A long helix that mixes greasy side chains with charged and amide ones poses a chemical problem: a binder must cover the hydrocarbon without stranding polar groups away from water. Here the target is a BhlA-like holin from Listeria, possibly one domain of it, and the binder is a 93-residue helical miniprotein.

Target sequence: MIDFLNSIPPAVLVAIIGAMGTYIATRKKSKTDVESIYTKEIQNIIDEYNRQLGDLKEEIAKLKKENAELTSIVQGLKNQEKGGE

Starting binder: SDDDGESDDDKIEKLLKLIKENGLPEEFIEVLKIAREAMLEYLEVADPKSYDPVIKIMSELDEAIDDGDLKEAIKKLRELKAVVAESIERKKN

Modelled complex:
Amino acid sequence: MIDFLNSIPPAVLVAIIGAMGTYIATRKKSKTDVESIYTKEIQNIIDEYNRQLGDLKEEIAKLKKENAELTSIVQGLKNQEKGGE
Amino acid sequence: SDDDGESDDDKIEKLLKLIKENGLPEEFIEVLKIAREAMLEYLEVADPKSYDPVIKIMSELDEAIDDGDLKEAIKKLRELKAVVAESIERKKN
Repeated sequence: MIDFLNSIPPAVLVAIIGAMGTYIATRKKSKTDVESIYTKEIQNIIDEYNRQLGDLKEEIAKLKKENAELTSIVQGLKNQEKGGE
Repeated sequence: SDDDGESDDDKIEKLLKLIKENGLPEEFIEVLKIAREAMLEYLEVADPKSYDPVIKIMSELDEAIDDGDLKEAIKKLRELKAVVAESIERKKN
């Protein structure tokens, strides 16, 4: 539990805590109104997480390509040592 | 069927599952950045004894990232840094 919490962006964690606090504070008003608000806040968090995940996956793809280029340079150096294959 | 399982606890569980299934993207990004720096450092000395180990470790690191296996990715990153450090030490002589 602690390990996965460390991997979650701070903004997402704050939003989750805020949603829980809002749920508790509004329980006394109306069950239907409280559930509607809480459900929408959770869906918003999921939607924002999915958007951020897409951005992070794109950055991973870019870094993987950069590292593959560096590895290719090493492969080229190896080929030059063995006669330019 | 579907509708009765949608309590607040169920929605939080779905969010946690989504995070778990998609891995730890920020941690993989950091691993990749450190690997990039290690490769740049290695290329300054480009010790031929380390060509094959470096190529193999980088392939294994890429596979670990594709598999979503952070423990394996960190293990390979540590192996890379050890090979690079050894390569730099050999160049000093």

All structures are computed, and each change in binding reflects how a structure prediction model rates that variant's interface, with nothing measured. Mutations are always in the binder, and each variant is compared with the template, the best design so far. At the start, the binder's first helix runs along the target from Y38 to V74, and its second returns beside target K78, V74 and K64.

The first variant, L16V with E26D, leaves predicted binding about unchanged. Position 16 has no steady target contact with either side chain. Aspartate keeps the charge at 26 but is shorter and only grazes target L56, and binder K33 loses its salt bridge to target E59. These losses appear to matter little, and the starting design remains the template.

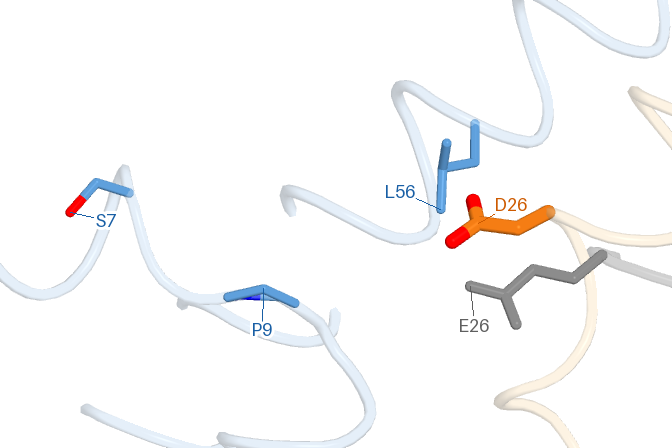
E26D near target S7, P9 and L56, with the old side chain gray, the new one orange and target residues blue. Here and below, any dashes link polar atoms that lie close in one sampled model; only those that persist from model to model count as bonds in the text.

With N22I and Y51F, predicted affinity increases. In the first helix, N22 lies against target L53 and hydrogen-bonds to target K57; isoleucine gives up that bond but reaches target Y49, L53 and L56, a patch suited to branched hydrocarbon. In the second helix, F51 keeps the tyrosine's contacts with target V74, L77 and K78, so the hydroxyl seems dispensable. Either mutation could supply the gain, and both enter the template.

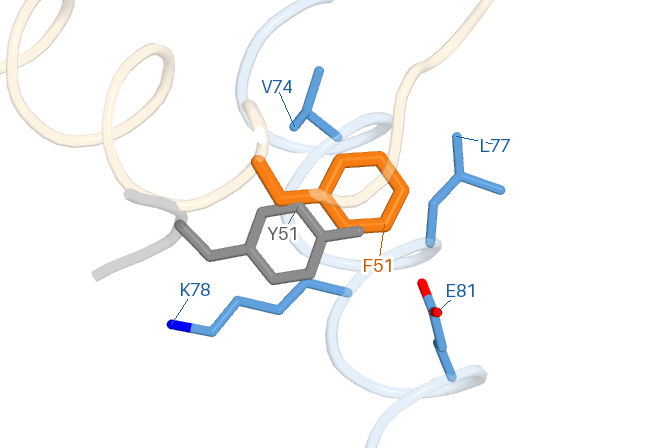
Y51F beside target V74, L77, K78 and E81.

L18Y together with F51L sends computed binding sharply down. Binder L18 rests on target I46 and Y49, whereas tyrosine keeps I46 and trades Y49 for N50. L51 meets the same target residues as phenylalanine, though perhaps a flat ring covers them better. The cost cannot be assigned to either mutation alone.

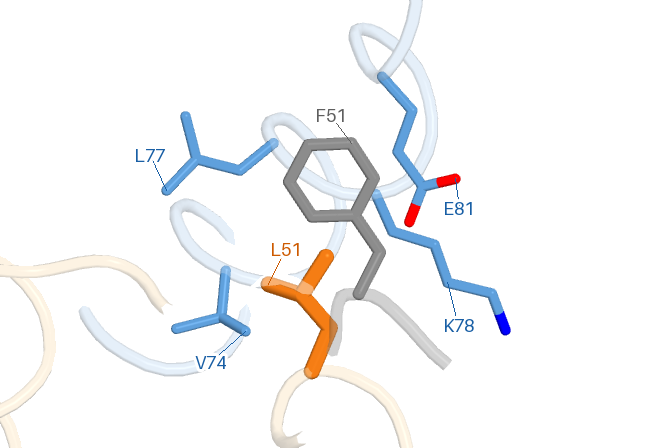
F51L beside target V74, L77, K78 and E81.

Pairing D8Y with M39F is predicted to be very harmful. Binder D8 hydrogen-bonds to target T39, although it sits near the like charge of target E35, and binder M39 touches target L70. Tyrosine would remove the repulsion, but both replacements add a rigid ring. The model no longer places the binder reliably, so crowding is only a guess.

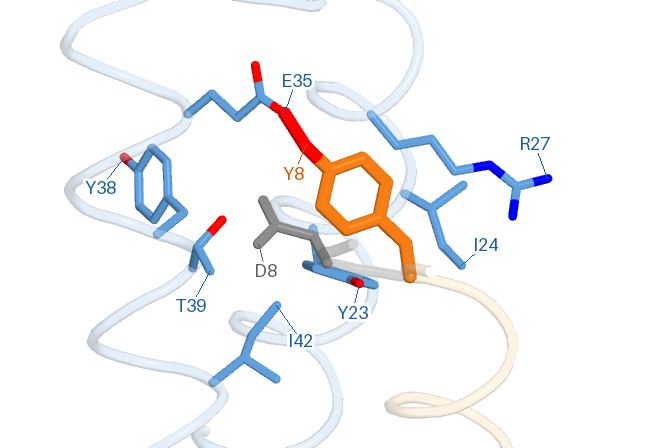
D8Y among target Y23, I24, R27, E35, Y38, T39 and I42.

The variant carrying L16W and M39E is much less likely to bind, by the model, and has no dependable placement. In this template binder L16 contacts target V14, where tryptophan may be too large. Glutamate at 39 would bring a charge against target L70, which cannot compensate it.

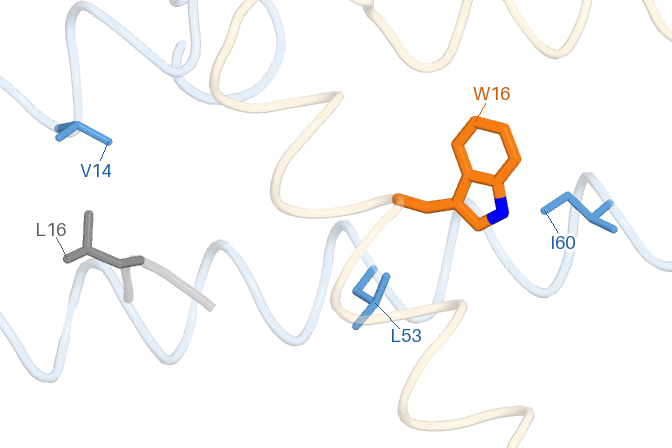
L16W laid onto the earlier design's pose, with target V14, L53 and I60.

For M39F with Y42L, predicted binding is greatly reduced, and the arrangement of the complex becomes uncertain. Binder M39 and Y42 sit about a helical turn apart, against target L70 and V74. Both replacements are hydrophobic, so shifting the ring from one turn to the other may spoil the fit by shape.

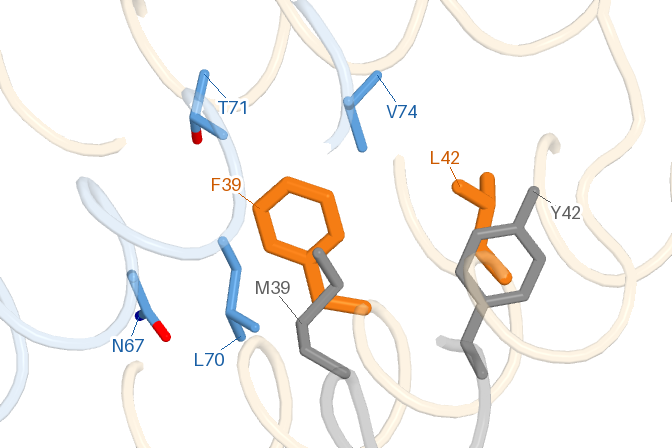
M39F and Y42L with target N67, L70, T71 and V74.

Predicted affinity decreases steeply with L15W and I29N. Binder L15 nestles among target I17, I45, I46 and Y49, while binder I29 covers target L56, E59, I60 and L63. Tryptophan could overfill the first site, and asparagine offers an amide to a largely greasy second one. Neither idea can be checked, since no reliable complex emerges.

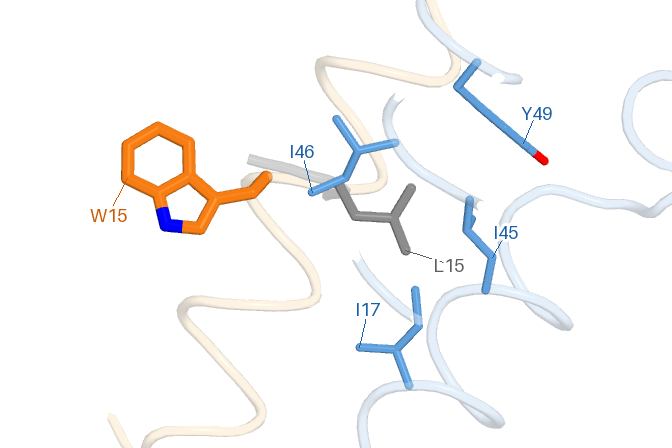
L15W laid onto the earlier design's pose, with target I17, I45, I46 and Y49.

Combining L40N and D52L is predicted to do great harm, leaving the binder's position unresolved. Asparagine removes the hydrocarbon that binder L40 sets against target L70, and leucine cannot make the salt bridge from binder D52 to target K78. Each discards chemistry that matches its partner.

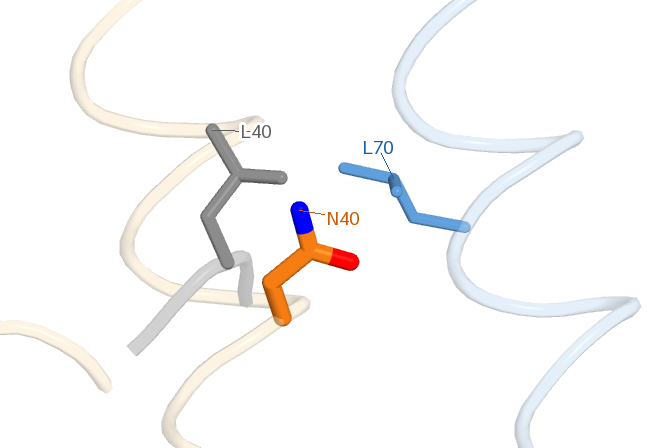
L40N laid onto the earlier design's pose, beside target L70.

Under L15F and F51Q, computed binding goes far down, again without a trustworthy complex. Phenylalanine brings a ring into the cluster around target I45 and Y49, while glutamine takes one away from target V74, L77 and K78. Excess bulk at 15, lost hydrophobic cover at 51, or both could be responsible.

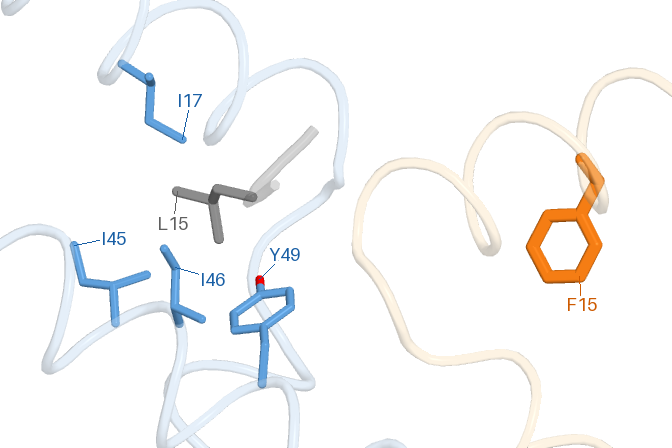
L15F laid onto the earlier design's pose, with target I17, I45, I46 and Y49.

I29V and L32Y together improve predicted binding. The smaller V29 lets go of target I60 but keeps L56, E59 and L63. Binder L32 lies on target I60, L63 and K64; tyrosine instead rests on L63 and E66, hydrogen-bonding to E66 and to the target backbone at L63 and N67. A ring tipped with a hydroxyl plausibly suits this border between greasy and polar surface, though valine may contribute too. This variant becomes the template.

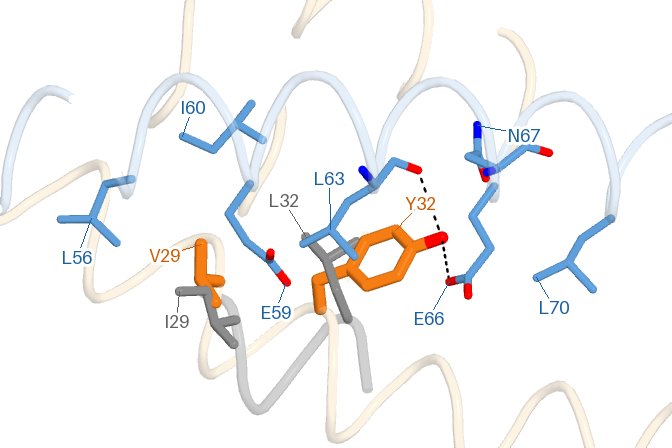
L32Y and I29V with target L56, E59, I60, L63, E66, N67 and L70.

The set I22Q, P53E, I55L and R78N makes binding far less likely, by the model. Binder I22 spans target Y49, Q52, L53 and L56, but glutamine retains only Y49, a plausible source of the loss. L55 keeps target V74 and exchanges Q75 and K78 for T71, and binder Y32 loses its bond to target E66. Binder positions 53 and 78 make no lasting target contact, so any effect there is probably indirect.

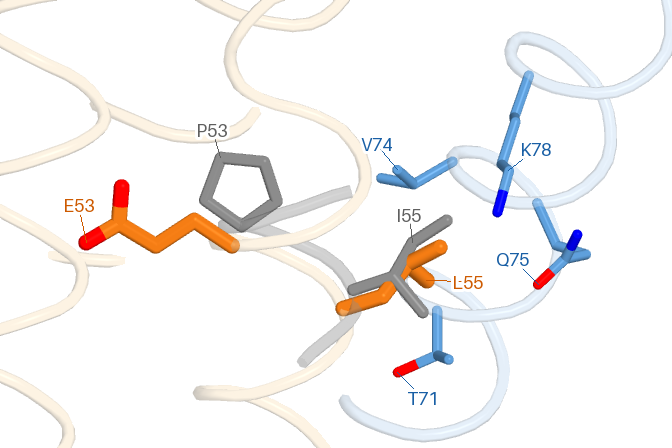
I55L and P53E, with the old binder laid onto the new pose, and target T71, V74, Q75 and K78.

Predicted affinity falls a long way with D8E, K33L, R36M and I55M. Methionine cannot keep the salt bridge from binder R36 to target E66. Meanwhile, binder D8 is lengthened beside target Y38 and T39, K33 loses its charge near target E59, and I55 loses its branching against target V74. With no settled complex, these effects cannot be separated.

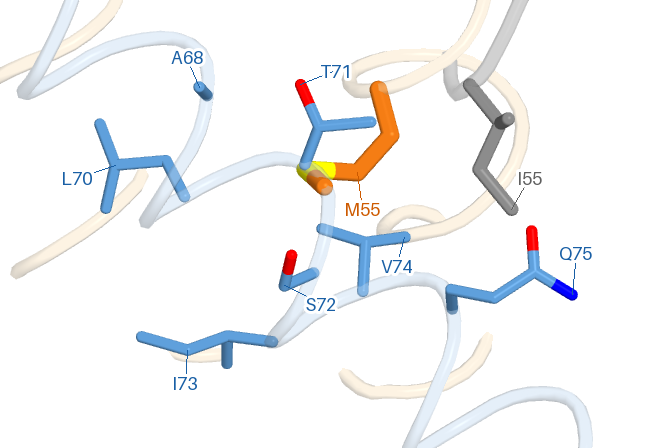
I55M laid onto the earlier design's pose, with target A68 and L70 through Q75.

L18R plus Y32F strongly reduces predicted binding. F32 still touches target L63 and N67 but lacks the tyrosine's hydrogen bonds. R18 gains hydrogen bonds with target Y49 and N50 while abandoning I46, and nearby binder D8 and K11 lose theirs to target T39 and Q43. New polar contacts apparently fail to repay what is lost.

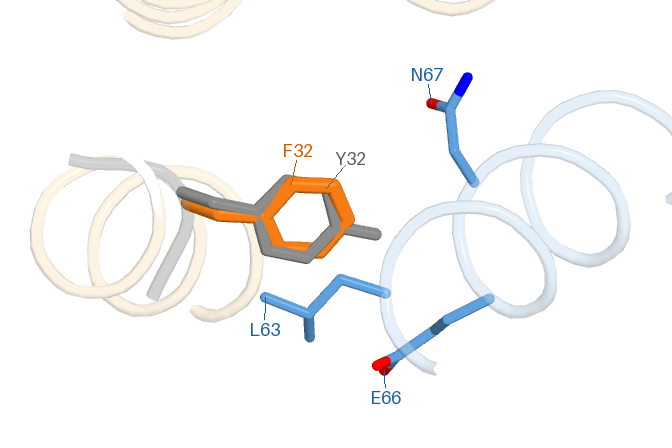
Y32F, with the old binder laid onto the new pose, and target L63, E66 and N67.

Introducing Y32W, M58W, L61N and D66W is predicted to be severely harmful, and the model cannot settle on a complex. Tryptophans replace the hydroxyl-bearing Y32, the flexible M58 that lies along target N67, L70 and T71, and the D66 that pairs with target K64. Binder L61, against target N67, turns polar. So much added bulk in one region may simply not fit.

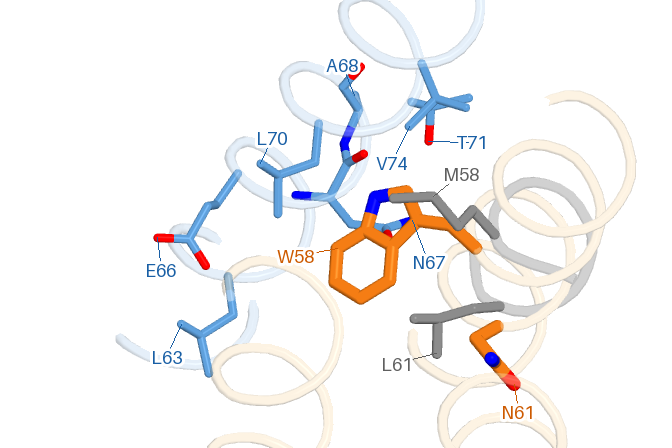
M58W and L61N laid onto the earlier design's pose, with target L63, E66, N67, A68, L70, T71 and V74.

With D8P, P25A, R36K and M39L, computed binding goes up. P8 keeps contact with target Y38, giving up a hydrogen bond to T39 but shedding a negative charge. A25 still touches target L56, and removing a mid-helix proline may steady the binder. K36 preserves the salt bridge to target E66, and L39 just brushes target L70. The contacts do not single out a cause, and all four mutations pass into the template.

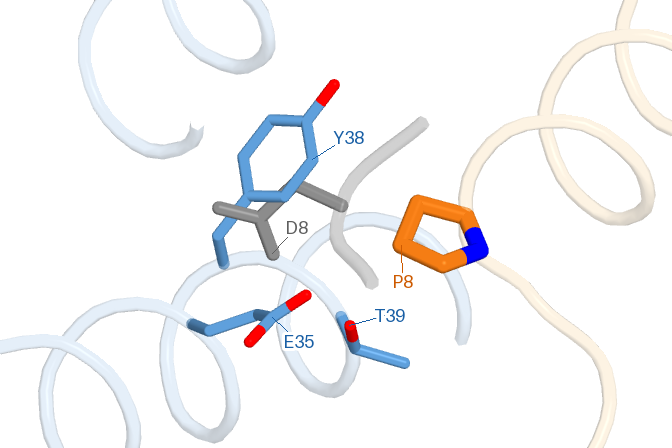
D8P, with the old binder laid onto the new pose, and target E35, Y38 and T39.

Predicted affinity decreases with L15F and I65Y. F15 holds target I45 and Y49 but loses I46. Y65 adds target I60 to its contact with K64, while binder D62 and D66 stop packing against K64 and binder L70 leaves I60. Each ring seems to cost some existing packing.

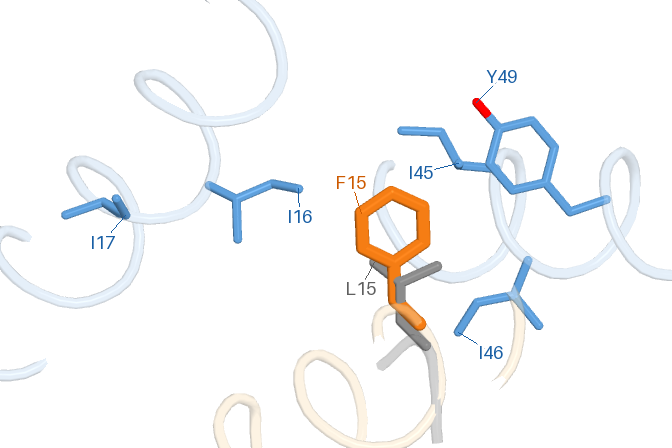
L15F among target I16, I17, I45, I46 and Y49.

I12V with I55L is predicted to be harmless, with no clear gain, so the template stays. Binder I12 rests on target I17, whereas valine only skims I17, Y38 and I42. L55 reproduces isoleucine's contacts with target V74 and Q75, which suggests that the earlier loss involving I55L owes more to its companion mutations.

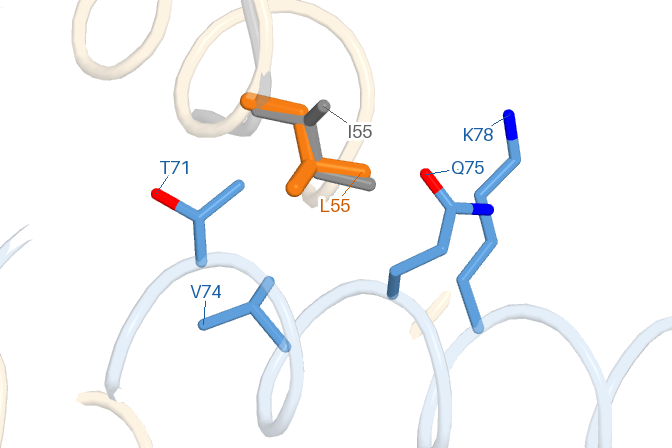
I55L beside target T71, V74, Q75 and K78.

The combination of L15Y, I19M, V29F and Y32I greatly reduces predicted binding and yields no credible placement. Rings replace compact side chains at 15, against target I45, I46 and Y49, and at 29, against target E59 and L63. Binder I19 loses its branching beside target P10 and Y49, and isoleucine at 32 has no hydroxyl for target E66. Any of these could contribute.

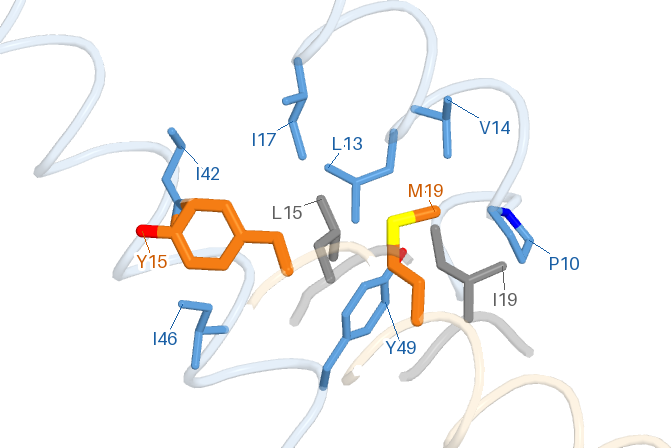
L15Y and I19M with target P10, L13, V14, I17, I42, I46 and Y49.

The best design overall carries D8P, N22I, P25A, I29V, L32Y, R36K, M39L and Y51F. It is predicted to bind far better than the start, and the model is confident of its interface.

Final binder: SDDDGESPDDKIEKLLKLIKEIGLAEEFVEVYKIAKEALLEYLEVADPKSFDPVIKIMSELDEAIDDGDLKEAIKKLRELKAVVAESIERKKN

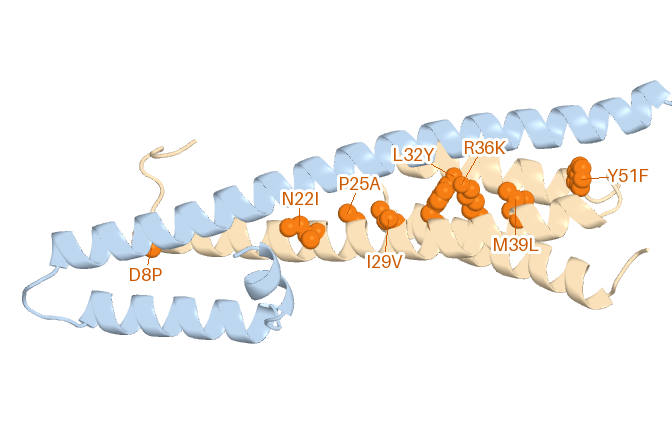
The whole final complex, with the target pale blue, the binder pale orange and side chains that differ from the start as orange spheres.

The predictions favor a binder that follows the target's greasy stripe with modestly sized aliphatic side chains: L15, L18, I19 and I22 around target I46, Y49 and L53, V29 on target L63, and isoleucine or leucine at 55 on target V74. Rings are favored at particular places, notably phenylalanine at 51 over target V74, L77 and K78, and tyrosine at 32, where it can hydrogen-bond to target E66. Along the edges, the favored designs keep a positive charge at 36 for target E66, aspartate at 52 for target K78, and aspartates at 62 and 66 for target K64.

The predictions argue against rings at 15 or 39, tryptophan in already occupied sites, polar replacements at 18, 22, 29, 39, 40 or 51, and removal of the salt bridges to target E66 and K78. Because every variant combines mutations, these preferences describe patterns across designs and remain uncertain for any single position.